# Shaping a helical minibinder against a Pedobacter response regulator

Our target was a response regulator from Pedobacter, possibly just one domain of the protein, with this sequence: MFLYYIPRTFRKSLPSALTMKHKILIVDDDDIALFLHSTLLIDCGAIYEPETFNSASAAISYLEEPVSRDNQYLIFLDINMPEMNGWGFLEKLKGHPLQNNIQVVMVTSSTESSEKKKALDIRLVKDFLIKPLKEQDLYDLQAVQNIDSFFNKGDNLA

Our starting point was an 82-residue minibinder: GGDDDDDDDERRDRRRRRRDEFEELTEELYILLRQFRQLRRNISPEEQRQFRDLIVEFYIFIDIIRKIMREFERREERDDDD

The site I'll talk about centres on a helical stretch of the target, where hydrophobic I32, A33, F35, L36 and L40 lie alongside polar S38 and T39 and acidic D43. Nearby are the target's D30, E49 and S109, all in loops, and the segment from K131 to E135.

Every structure and binding outcome here came from a prediction, and none was measured at the bench. A script chose the swaps, and each mutant was built on and compared with the best design so far, which I'll call the baseline.

## 1. K67->Q

We began in the binder's second helix, exchanging a positively charged lysine for neutral glutamine. The starting design had no reliable placement on the target, so K67 had no known partners.

Predicted binding was unchanged. The mutant could not be placed with confidence either, which left us no contacts to interpret, and the baseline stayed as it was.

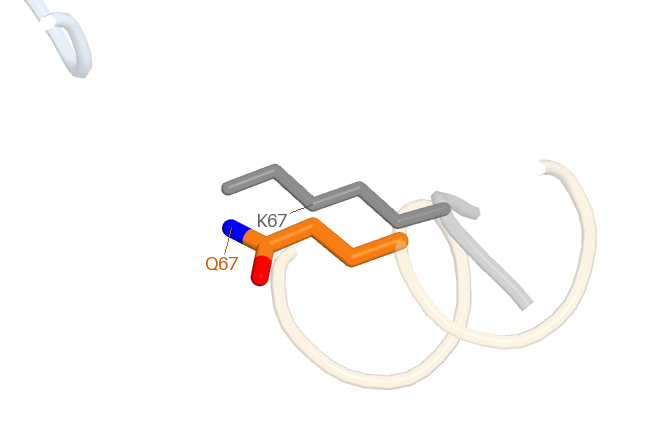
K67->Q is shown with no target residue near enough to draw; in the close-ups, the old side chain is gray, the new one orange and target residues blue. In every panel, a dashed line is a polar contact in that particular model; a bond that most other predictions lack is treated as absent in the text.

## 2. P45->F/I60->A/R74->K

All three swaps fell in the binder's second helix. A proline became aromatic, an isoleucine shrank to alanine, and an arginine became lysine. Again, the old residues had no assignable contacts.

The combination was predicted to impair binding, and we dropped it. There was still no trustworthy pose. Trimming I60 may have removed useful hydrophobic surface, but we could not separate that from the other two swaps.

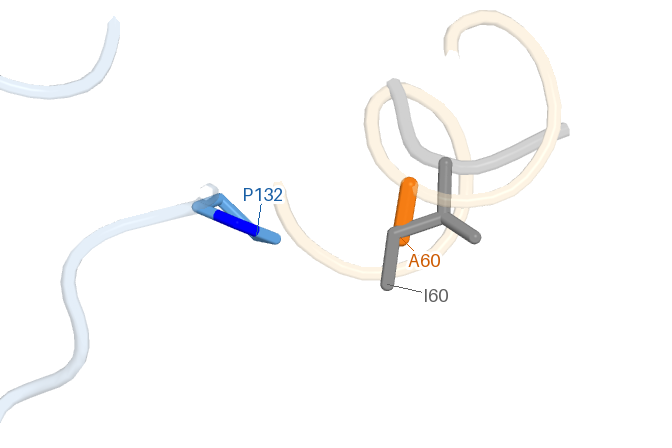
The binder's I60->A swap is shown with target P132.

## 3. E24->R/F36->Y/R41->A

Here we moved to the binder's first helix, reversing a charge at 24, adding a hydroxyl to the ring at 36 and cutting back an arginine at 41. With the baseline still unplaced, none of these had known partners.

Predicted binding improved, and all three swaps entered the baseline. Now we had a pose to read. The binder's Y36 lay against target T39 and D43 and made a hydrogen bond to D43, while R24 and A41 made no consistent contact.

Phenylalanine cannot make that hydrogen bond, so the tyrosine was an attractive explanation. It was never tested alone, though, and the other swaps could have helped indirectly.

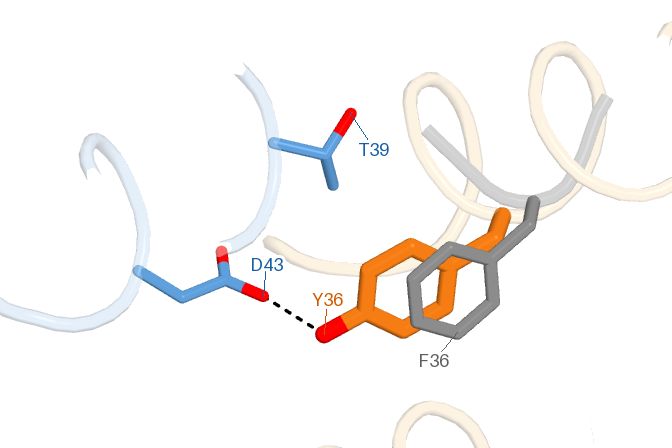
The binder's F36->Y swap is shown with target T39 and D43.

## 4. R37->I

In the first helix, the binder's R37 rested on target F35 and T39, hydrogen-bonded to T39 and formed a salt bridge with E49. Isoleucine offered a shorter, purely hydrocarbon side chain.

The swap left predicted binding about where it was, so arginine stayed. I37 still lay against F35 and T39, but the polar links were gone, as was a separate salt bridge between binder R49 and target E135. Perhaps isoleucine's hydrophobic packing made up for those losses.

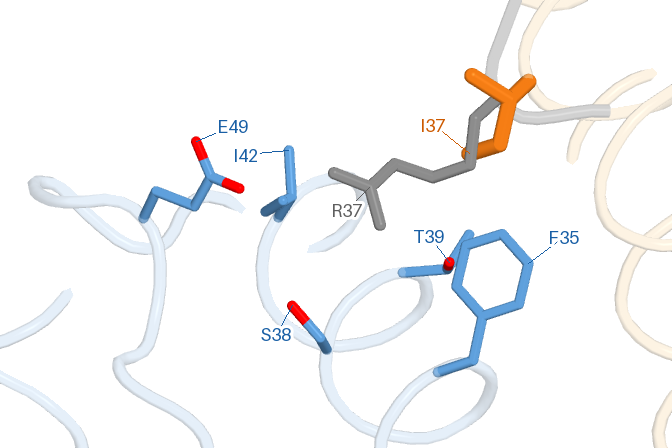
The binder's R37->I swap is shown with target F35, S38, T39, I42 and E49.

## 5. L33->I

One helical turn back, the binder's L33 sat against target F35 and L36. This swap kept the side chain's size and moved its branch closer to the backbone.

The mutant was predicted to bind better and became the baseline. I33 held on to both partners and also reached target T39, while the binder's R37 gained a hydrogen bond to the backbone of target F35. Since the two isomers are about equally hydrophobic, the likely advantage was a shape that fitted this patch more closely.

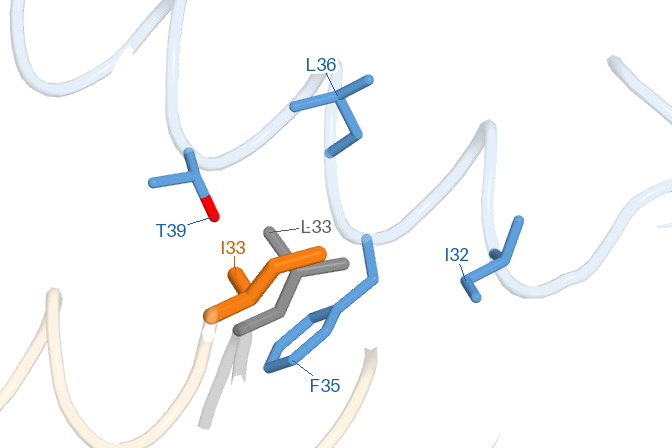
The binder's L33->I swap is shown with target I32, F35, L36 and T39.

## 6. R40->M

Further along the first helix, the binder's R40 leaned on target D43 and formed a salt bridge with it. Methionine is also long and flexible, but carries no charge.

Predicted binding fell sharply, and we kept the arginine. The mutant no longer had a dependable pose at all. I take that to mean that length alone was insufficient here, and that the positive charge facing D43 probably helped fix the binder in place.

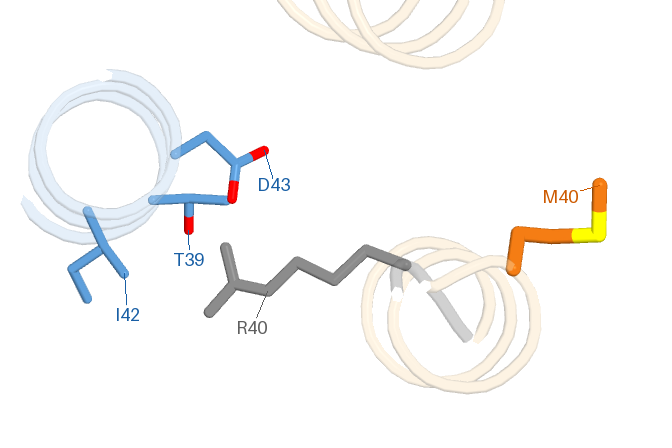
The R40->M mutant is laid onto the earlier design's pose, with target T39, I42 and D43.

## 7. T26->S

The binder's T26, earlier in the first helix, only grazed target I32. Changing it to serine removed a methyl group and left the hydroxyl.

We saw no real change in predicted binding, and the baseline stood. S26 brushed I32 just as lightly. The hydrogen bond from binder R37 to the backbone of target F35 disappeared, which suggested that neither that bond nor the methyl group counted for much.

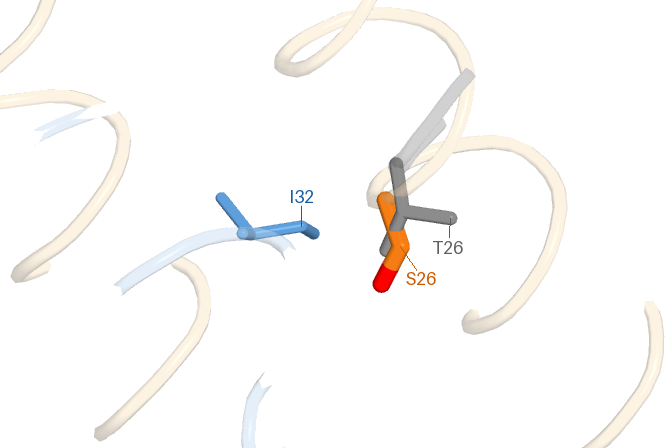
The binder's T26->S swap is shown with target I32.

## 8. R52->E

Over in the second helix, the binder's R52 lay against target L40 and D43 and made salt bridges to both D43 and E135. Glutamate reversed its charge.

This swap was predicted to impair binding severely, so it went no further. The binder could no longer be positioned with confidence. Most likely, attraction to those acidic residues had turned into repulsion, and the shorter side chain may also have lost its grip on L40.

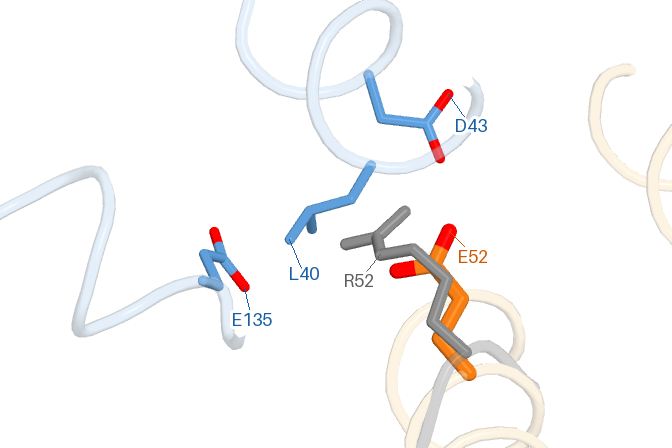
The binder's R52->E swap is shown with target L40, D43 and E135.

## 9. Y59->E

Two turns along the same helix, the binder's Y59 nestled among target I32, A33, L36 and P132 and made a hydrogen bond to D30. We replaced it with glutamate.

Predicted binding was greatly reduced, and tyrosine remained in the baseline. Once more, no reliable pose emerged. Tyrosine seemed well suited to this spot, with a ring for the hydrophobic residues and a hydroxyl for the aspartate. Glutamate would have put a negative charge among nonpolar side chains and close to another acid.

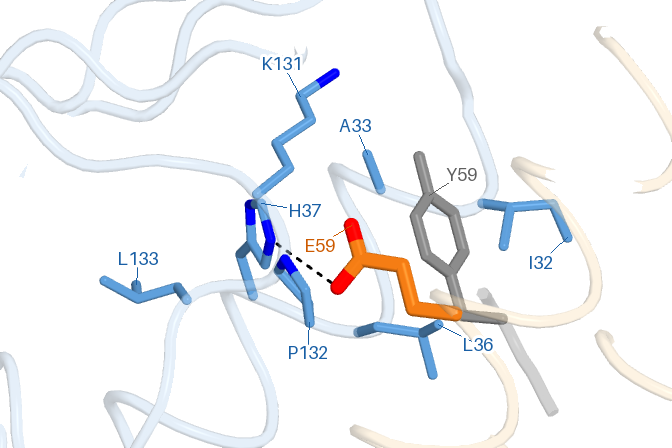
The binder's Y59->E swap is shown with target I32, A33, L36, H37 and K131 through L133.

## 10. I55->V

Between those two positions, the binder's I55 made only glancing contact with target L36. Valine shortened it by one carbon.

The result was reduced predicted binding, and we did not keep the swap. V55 also just skimmed L36, so the contacts did not explain the difference. A smaller side chain may have filled the space less well, or valine may have been less comfortable in the helix.

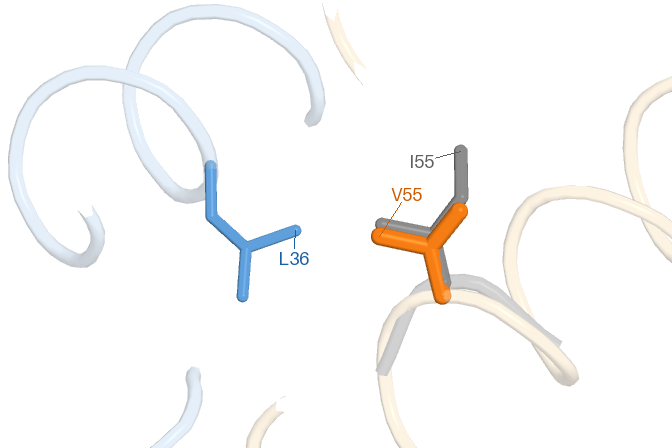
The binder's I55->V swap is shown with target L36.

## 11. D53->V

Next door to R52 in the second helix, the binder's D53 sat close to target E135, one negative charge near another. Valine made that position neutral and hydrophobic.

Predicted binding was improved, and V53 joined the baseline. The valine itself had no lasting contact with the target, but the binder's I55 now packed properly against target L36. The benefit probably came from removing a repulsion, which may have let the helix settle closer. So a swap could help without making any contact of its own.

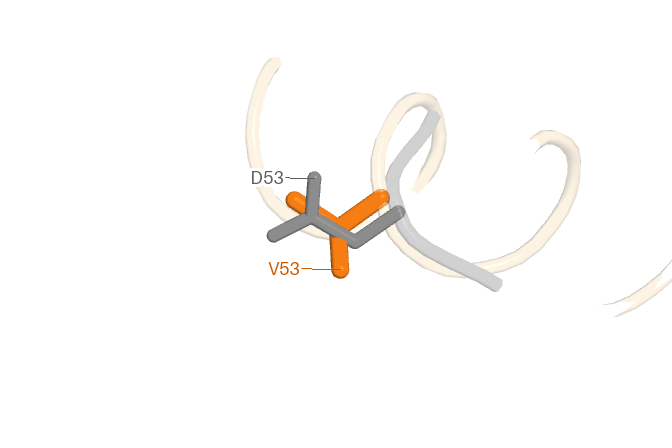
The binder's D53->V swap is shown with no target residue near enough to draw.

## 12. I55->M

We returned to the binder's I55, which in this baseline rested against target L36. This time the replacement was methionine, longer and unbranched.

Methionine was predicted to improve binding, and we carried it forward. M55 touched target L36 and T39 only lightly, so the contacts gave no clear account of the gain. Across valine, isoleucine and methionine, predicted binding followed both side-chain length and helix-forming tendency. Either could have mattered, although the two swaps were made on different baselines.

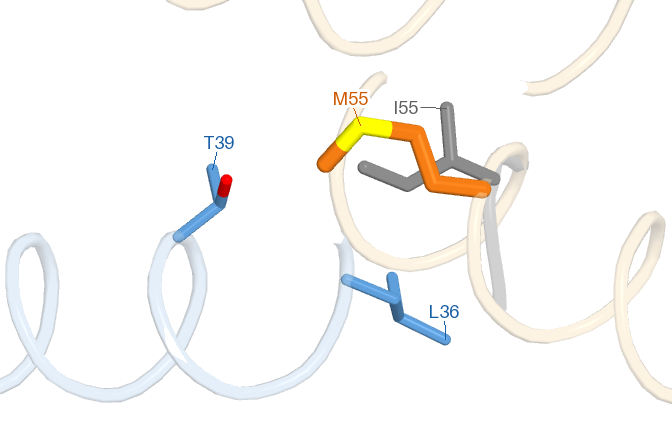
The binder's I55->M swap is shown with target L36 and T39.

## 13. R78->E

This swap reversed a charge near the far end of the binder's second helix, where R78 had no regular partner on the target.

Predicted binding was essentially the same, and the baseline did not change. E78 found no partner either. The same reversal had been very costly at 52, so what mattered was apparently where a charge sat, more than the binder's net charge.

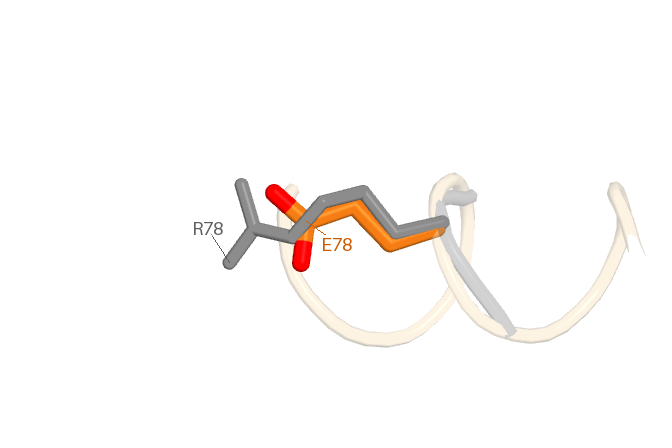
The binder's R78->E swap is shown with no target residue near enough to draw.

## 14. R37->K

By now the binder's R37 lay on target F35 and T39, with hydrogen bonds to S38 and T39 and its salt bridge to E49. Lysine kept the positive charge on a smaller head group.

The mutant's predicted binding was reduced, so arginine stayed. K37 retained the packing but lost the hydrogen bonds and the salt bridge. Elsewhere, binder Y30 gained contact with target D31, including a hydrogen bond to its backbone.

Isoleucine had lost the polar links at 37 without a penalty, on an earlier baseline. One reading is that this position accepted either arginine's polar network or a compact hydrophobic group, and lysine supplied neither.

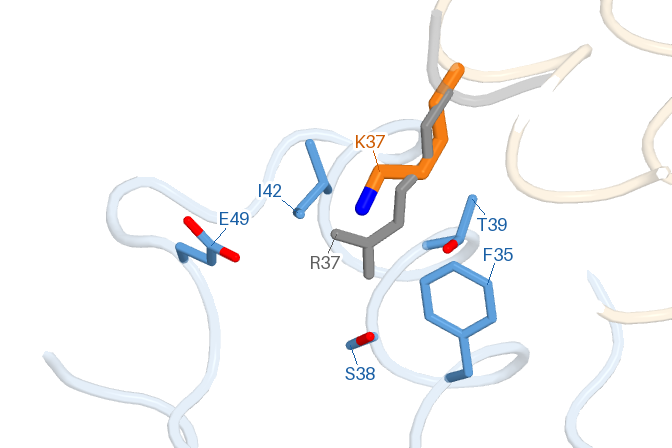
The binder's R37->K swap is shown with target F35, S38, T39, I42 and E49.

## 15. D63->V

Here was another aspartate in the binder's second helix exchanged for valine. D63 made only a faint contact with target S109.

The swap had no appreciable effect on predicted binding and was set aside. V63 had no steady partner, while binder T26 moved into firmer contact with target I32. Unlike D53, this aspartate had shown no clash with a target acid, so there was presumably little repulsion to relieve.

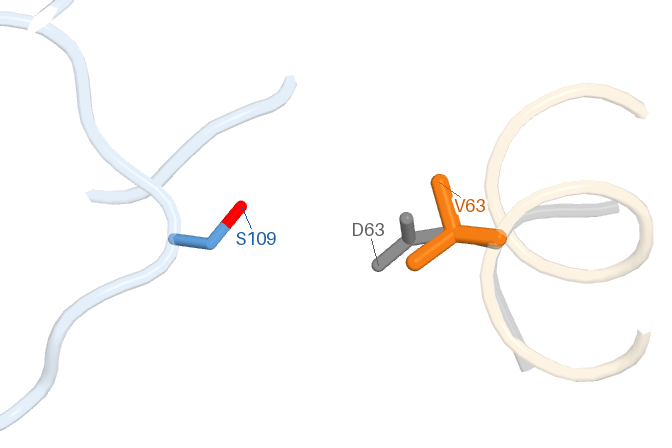
The binder's D63->V swap is shown with target S109.

## 16. L29->I/Y30->W/I33->N

These swaps clustered in the binder's first helix. L29 lay against target I32, Y30 against I32 and F35, and I33 against I32, F35, L36 and T39. Their replacements were an isomer, a larger ring and a polar amide, respectively.

Together they caused a large drop in predicted binding, and we kept none of them. The mutant had no credible pose. I would suspect asparagine, placed in the middle of a hydrophobic patch, but tryptophan's bulk or the new branching at 29 could also have been responsible.

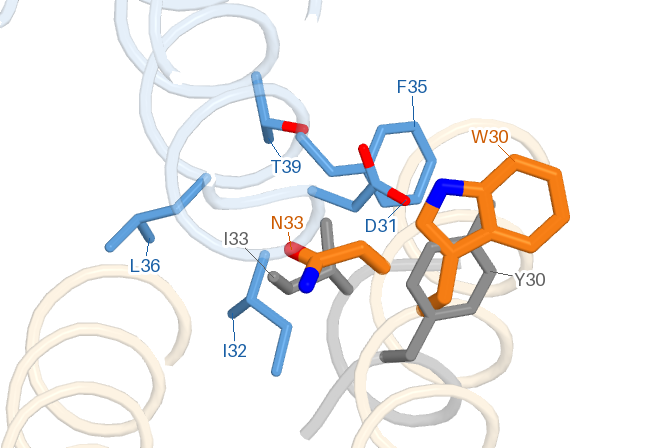
The binder's I33->N and Y30->W swaps are shown with target D31, I32, F35, L36 and T39.

## What this target wanted from a binder

The best design was mutant 12, which carried E24->R/L33->I/F36->Y/R41->A/D53->V/I55->M. Its modelled interface was confident, and its predicted binding was greatly improved over the start.

Here is its sequence: GGDDDDDDDERRDRRRRRRDEFERLTEELYILIRQYRQLRANISPEEQRQFRVLMVEFYIFIDIIRKIMREFERREERDDDD

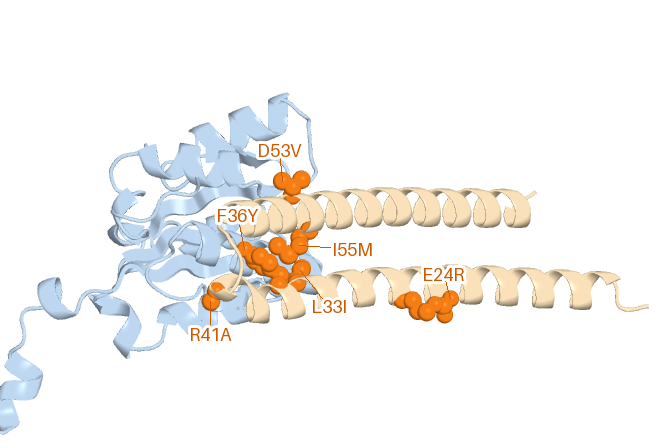
The whole final complex is shown with the target in pale blue, the binder in pale orange and side chains that differ from the start as orange spheres.

Taken together, the predictions favored a hydrophobic centre. From the binder's first helix, L29, Y30, I33 and R34 covered the patch around target I32 and F35, with isoleucine preferred to leucine at 33. From the second, V56 met target L40, I60 met P132, and Y59 placed its ring against I32, A33, L36, K131 and P132 while hydrogen-bonding to D30. At binder position 55, methionine did best.

Around that centre, the predictions favored positive charges and hydrogen-bond donors facing the target's acids. Binder Y36, R40 and R52 converged on target D43, with R52 also reaching E135. Binder R37 paired with target E49, though isoleucine was tolerated in its place, and R66, which we never varied, paired with D30.

The things to avoid, by these predictions, were an acid at binder position 52, 53 or 59, loss of the charge at 40, lysine at 37, valine at 55, and probably a polar residue at 33. The swaps at peripheral positions 26, 63 and 78 made little difference.